# Binding the strand edges of an Imm50 family immunity protein

This site on the Imm50 family immunity protein from Photobacterium damselae poses a mixed chemical problem. Its β-strands offer backbone groups that need precisely aligned hydrogen-bond partners, while nonpolar side chains lie close to charged ones. A minibinder must cover the former without stranding the latter.

Target sequence: MNWTKYLLDSNKIKAIFGDKIPSIEAIDLHEVLLNRDGPKVTFRFDLSDYPDNPPKKWQAAGFNCVQVQLVALSVHDLQINGFSIKYKCGMSISSDEKQILSVKIDKNDLKIYLKAEHLFIDSISAYVNSN

Starting binder, 65 residues: MKIIKVSKDVTDIAVFFKPKKLDENTYKLSIPVIYKDKNGREKYESYTFTLPKDGKVDFQIELVD

In silico complex, binder last:
């Protein structure tokens, strides 16, 4: 439930959402980027939740959607299989006894799995999603 | 099934889950790859799939040493 406990630092997400941790059970995944130097994987996705007390800049701009870039570092066992258009998906994060993290997306024809030593939020932004 | 191996020559690979709409029933999915050739120059290539709106692509990306 509290997936942010697996992050190196949860301050960025807590600053926006406070104690009401946003869900990652129904994210809108935009992009997965692998940089070989690391190896590093970046997930860029929209949250299904919007903060109750958004930053003043977000209120003034009329933003309604929060986008996260979540980075996995020291990635191994990466596998990405399949694709289907326009599905929301759940992300699950776990750790083993050695504190190796697993990140998994498994929805319909899309399967993403990796193991990594660290996770952190690189950025949180907002925008207007006209959907 | 298309298997895309990310070898040491590959610096970046991206999968965009919002494919470009070509027409009412057709979408283009691209998996761009940036790699260094034998002279150290960056090169861009893309694995490209054209599919109907209800279609799916069966691919696998593997990280290799």
């Amino acid at each position: 439930m509290n997936w942010t406990k697996y992050l190196l630092d949860s301050n960025k997400i807590k600053a926006i959402f406070g104690d009401k941790i946003p869900s990652i059970e129904a994210i809108d995944l935009h992009e997965v980027l692998l940089n070989r130097d690391g190896p590093k994987v970046t997930f860029r996705f929209d949250l299904s939740d919007y903060p109750d007390n958004p930053p003043k800049k977000w209120q003034a701009a009329g933003f309604n959607c929060v986008q996260v870039q979540l980075v996995a570092l020291s990635v191994h066992d990466l596998q990405i299989n399949g694709f289907s258009i326009k599905y929301k998906c759940g992300m699950s994060i776990s750790s083993d006894e050695k504190q190796i993290l697993s990140v998994k997306i498994d929805k319909n024809d899309l399967k993403i799995y990796l193991k990594a030593e660290h996770l952190f939020i690189d950025s949180i932004s907002a925008y207007v999603n006209s959907n | 099934m298309k298997i895309i191996k990310v070898s040491k020559d590959v610096t970046d690979i991206a999968v965009f889950f919002k494919p470009k709409k070509l027409d009412e029933n057709t979408y283009k999915l691209s998996i761009p790859v940036i790699y260094k050739d034998k002279n150290g120059r960056e090169k861009y290539e893309s694995y490209t799939f054209t599919l109907p709106k209800d279609g799916k692509v069966d691919f696998q990306i593997e990280l290799v040493d």

The binder's second strand pairs with the target from H30 to R36, and its sixth strand and preceding loop pair from target I80 to F83. All structures here are computed, and each reported shift in binding reflects a model's assessment of the interface rather than a measurement.

## The paired strands

The first mutant combines D12→E, A14→S, F16→Q and L63→M. On the target, D12 hydrogen-bonds to N35, A14 touches L33, F16 touches E31, and L63 meets R36, P39 and L78. The set is predicted to boost binding and becomes the running best. E12 keeps the bond and reaches target L33, S14 bonds to target E31, Q16 makes little contact, and M63 meets target L34, P39 and L78. Better polar matching may help, but no change can be credited alone.

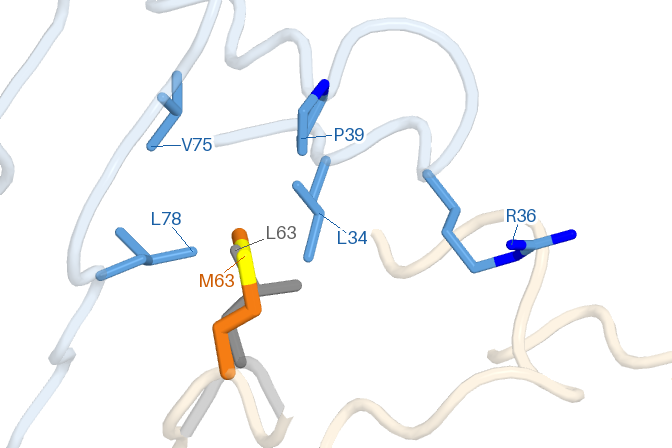
L63→M near target L34, R36, P39 and L78, with the old side chain gray, the new one orange and target residues blue. Here and below, any dashes link polar atoms that lie close in one sampled model; a bond that most other predictions lack is treated as absent in the text.

E62→I replaces a sixth-strand glutamate that only grazes target L78. A predicted gain follows, and the change is kept. I62 rests against target Q79, while binder M63 shifts from target L78 to V75. Isoleucine's preference for β-strands may steady this edge.

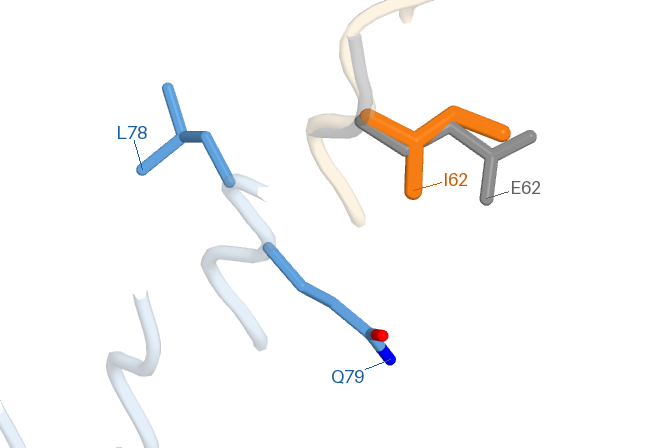
E62→I beside target L78 and Q79.

V15→I enlarges a residue whose backbone pairs with target V32. It is predicted to diminish binding. I15 keeps the pairing and reaches target I80, but binder V6 loses target L34 and binder M63 loses target V75. The extra bulk may push neighbors out of place.

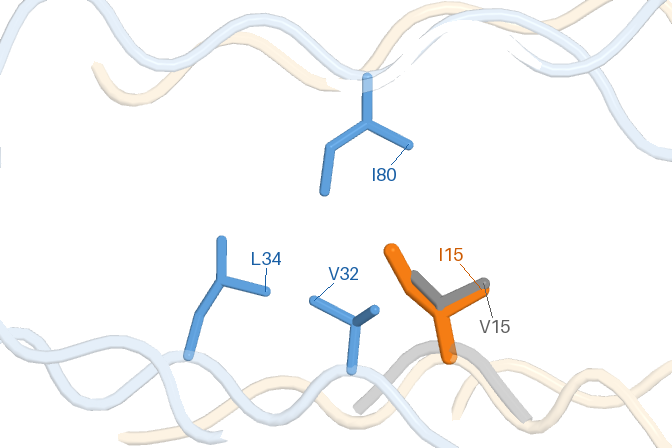
V15→I among target V32, L34 and I80.

E12→K reverses the charge of a residue that touches target L33 and bonds to N35. The result is a predicted loss. K12 merely rests on N35, and the same binder V6 and M63 contacts disappear. Lysine's side chain cannot accept a hydrogen bond, which may matter here.

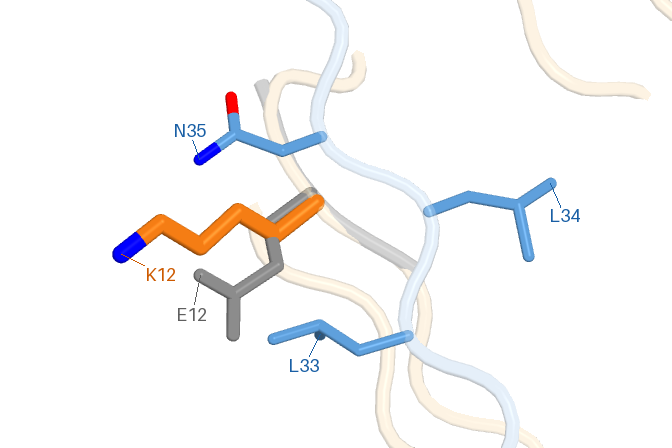
E12→K beside target L33, L34 and N35.

## The loops and the patch around target F83

The next mutant carries Q16→F, K18→F, L29→F and K53→R. Binder K18 forms a salt bridge with target D28 and touches H30, binder L29 contacts target F83, and Q16 and K53 hardly engage. The predicted loss is large. The new rings meet target E31, H30 and F83, respectively, and R53 stays peripheral. The salt bridge and binder S14's bond to target E31 vanish, suggesting that ring contacts poorly replace these polar ones.

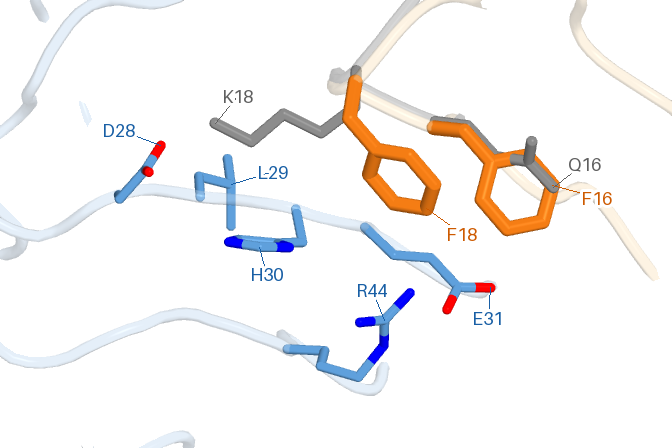
K18→F and Q16→F near target D28, H30 and E31.

L51→F alters a fifth-strand leucine lying against target F83 and I85. This is predicted to boost binding, and it joins the running best. F51 keeps both partners, although binder F59 loses target F83. The broader ring probably covers this nonpolar patch better.

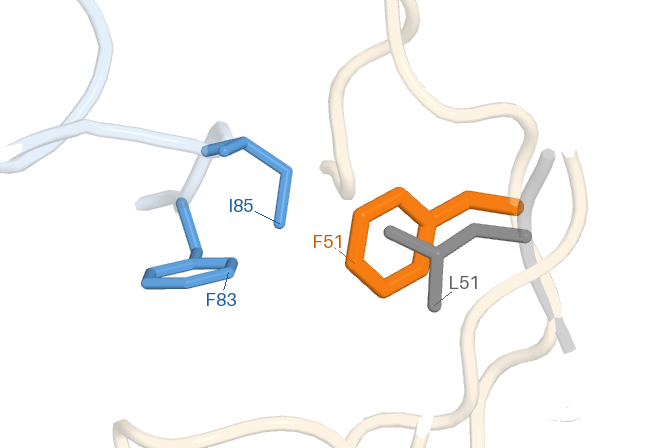
L51→F against target F83 and I85.

K18→F, F51→L, F59→L and M63→F come together. Besides the K18 bridge and F51 patch, they involve F59, which pairs with target G82 and touches I80, and M63, now among target L34, R36, P39, V75 and H76. Predicted binding falls sharply. F18 and L51 make no stable contact, L59 loses its backbone pairing and touches target F83, and F63 retains only target R36. Such scattered losses suggest a shifted pose.

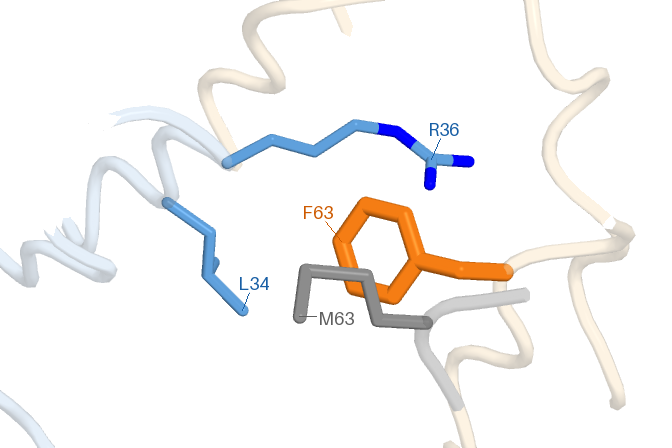
M63→F near target L34 and R36, with the old binder superimposed on the new pose.

## The interface margins

Another mutant joins S7→H, S14→W, M63→F and V64→Q. S7 brushes target R36, S14 bonds to target E31, M63 occupies the site around target P39, and V64's backbone bonds to target R36. Together they bring a large predicted loss. H7 remains marginal, W14 lies on target E31 and L33, F63 meets target L34, P39 and L78, and Q64 disengages. The lost hydrogen bonds may outweigh the added bulk.

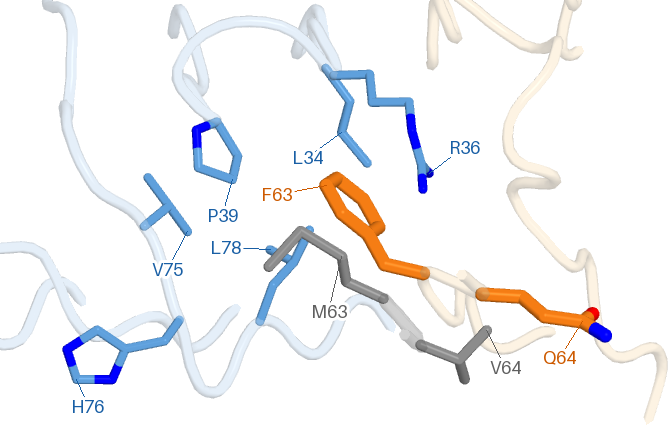
M63→F and V64→Q near target L34, R36, P39 and L78.

E12→W, K18→Y, K56→N and I62→L replace the residues bonded to target N35, D28 and D109, plus one now barely reaching target L78 and Q79. The combination is predicted to diminish binding greatly. W12 keeps only target L33, and L62 touches target Q79. Y18 and N56 hydrogen-bond to target D28 and D109 where the lysines made salt bridges, so weaker charge pairing is a plausible contributor.

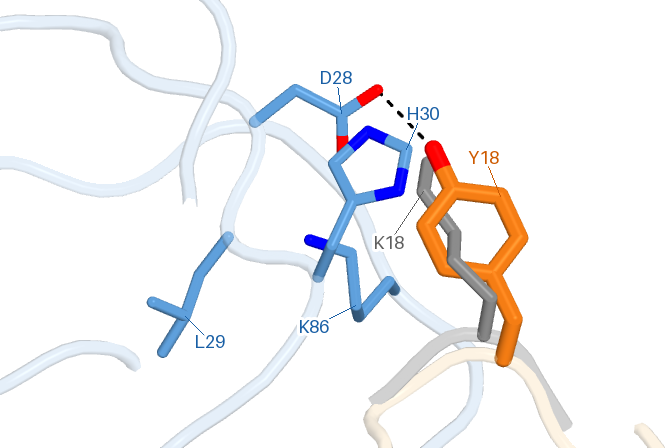
K18→Y near target D28, H30 and K86.

Q60→F removes a glutamine that touches and hydrogen-bonds to target N81. Predicted binding is essentially unchanged, so Q60 stays. F60 lies across target Q79 and N81, perhaps repaying the lost bond with surface contact.

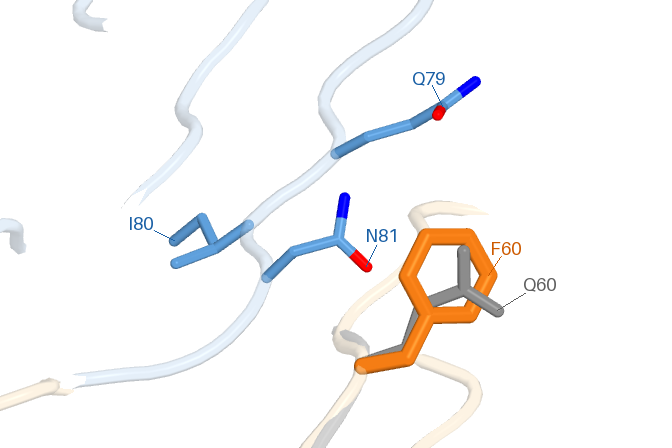
Q60→F over target Q79, I80 and N81.

## The nonpolar center and its flanks

L29→V shortens the binder's fourth-strand contact with target F83. A predicted loss results. V29 still touches that ring, but binder F51 loses it and binder F59 loses target I80, despite new contacts at the margins. Leucine may be the right size to organize this cluster.

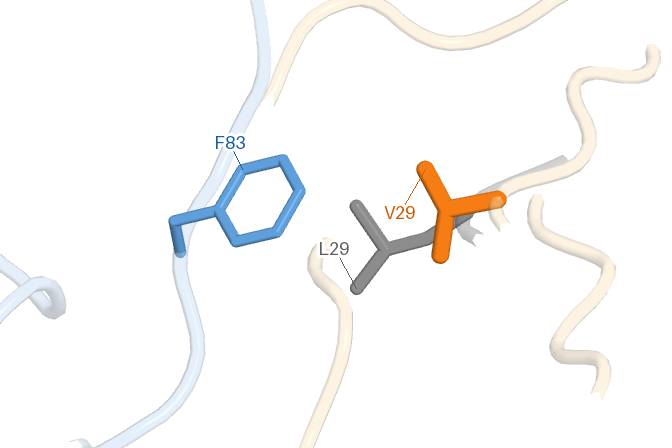
Binder L29→V beside target F83.

Q16→H changes a residue that skims target H30 and E31. The prediction barely moves, and Q16 is retained. H16 rests on target E31, a peripheral contact that apparently adds little.

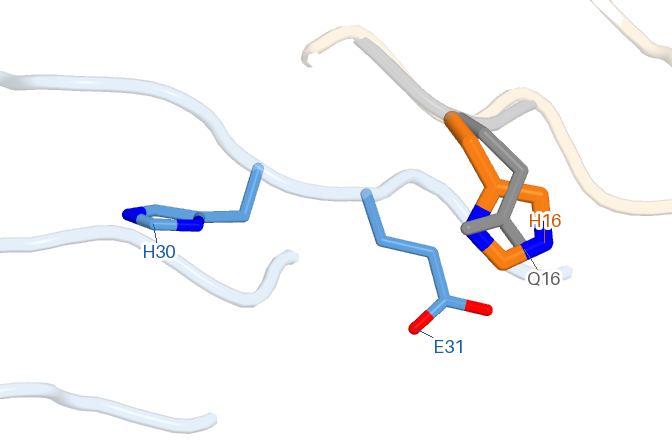
Q16→H beside target H30 and E31.

E12→Q, I13→V, K56→R and I61→Y are tested together. E12 bonds to target N35 and K56 to target D109, while I13 and I61 meet target L34 and I80 through both backbone and side chain. A large predicted loss follows. R56 preserves the salt bridge, but Q12 loses its bond, V13 keeps only its backbone pairing, and Y61 scarcely contacts the target. Poor fit along both strands may be responsible.

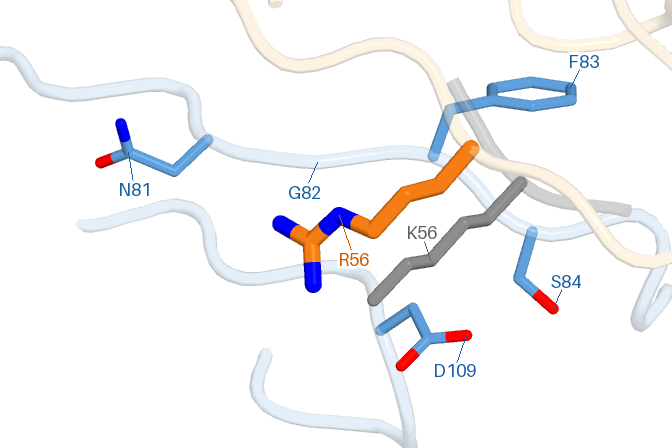
K56→R near target F83, S84 and D109.

## The sixth strand and its neighbors

F59→Y adds a hydroxyl to the ring against target I80 and G82. It is predicted to diminish binding. Y59 still pairs with G82 but leaves I80, which binder V15 now touches. The hydroxyl probably suits these nonpolar surroundings poorly.

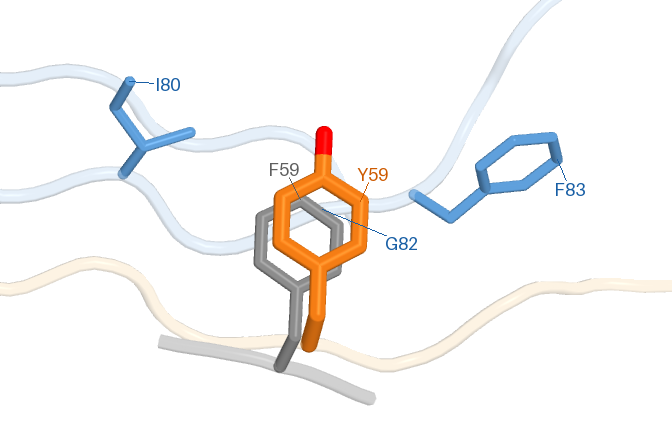
F59→Y near target I80, G82 and F83.

S7→P, K8→L, F59→Y and I61→N alter loop residues that graze target R36 and strand residues paired with target G82 and I80. The predicted loss is severe. The model cannot place the binder reliably, so contacts offer no explanation, though polar groups near target I80 are suspects.

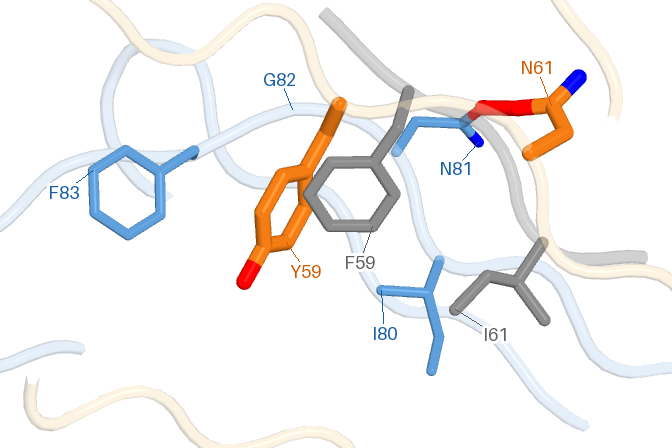
F59→Y and I61→N along target I80 to F83.

In V15→Y, Q16→H, K53→L and I61→M, V15 and I61 pair with target V32 and I80, while Q16 and K53 barely reach the target. This mutant is predicted to diminish binding greatly, and its placement is uncertain. Crowding by Y15 would fit the V15→I result, but is not isolated here.

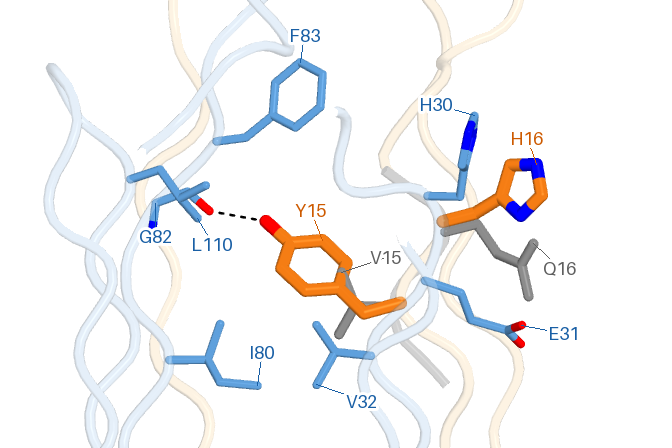
V15→Y and Q16→H near target H30, E31, V32 and I80.

I13→W, V57→Q, I61→F and M63→E replace nonpolar contacts with target L34, F83, I80 and P39, respectively. The outcome is a large predicted loss, with no dependable binding geometry. Oversized rings and misplaced polar groups could both contribute.

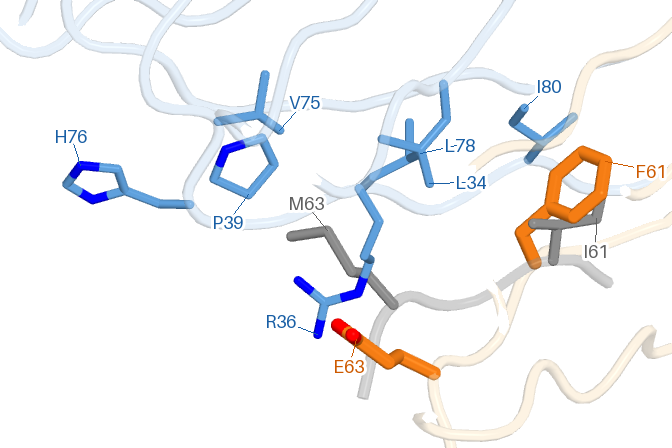
M63→E and I61→F near target L34, R36, P39 and I80, with the mutant superimposed on the earlier design's pose.

## What the site favors

The best design carries D12→E, A14→S, F16→Q, L51→F, E62→I and L63→M. It shows a large predicted gain over the start, with a confidently modelled interface.

Final binder: MKIIKVSKDVTEISVQFKPKKLDENTYKLSIPVIYKDKNGREKYESYTFTFPKDGKVDFQIIMVD

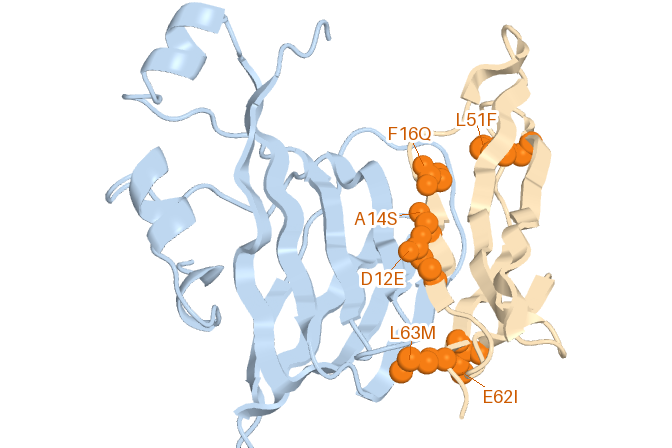
The final complex, with the target pale blue, the binder pale orange and changed side chains as orange spheres.

The predictions favor backbone pairing along both target edges, supported by moderately sized nonpolar side chains at binder I13, V15, V57, I61 and M63. Target F83 is best covered by binder L29 and F51, and target I80 by the hydroxyl-free ring of binder F59. Binder F17, never varied, contacts the target broadly from V32 to F83 and L110. Isoleucine is preferred to glutamate at binder position 62.

At the margins, the predictions favor binder E12 and S14 bonding to target N35 and E31, and binder K18 and K56 opposite target D28 and D109, although only position 12 was tested alone. Binder positions 16 and 60 tolerate the rings tried singly. Avoid extra bulk at binder position 15, lysine at 12, a shorter side chain at 29 and a hydroxyl at 59. Large rings at 13, 61 or 63 also warrant caution, though they appear only in combined changes.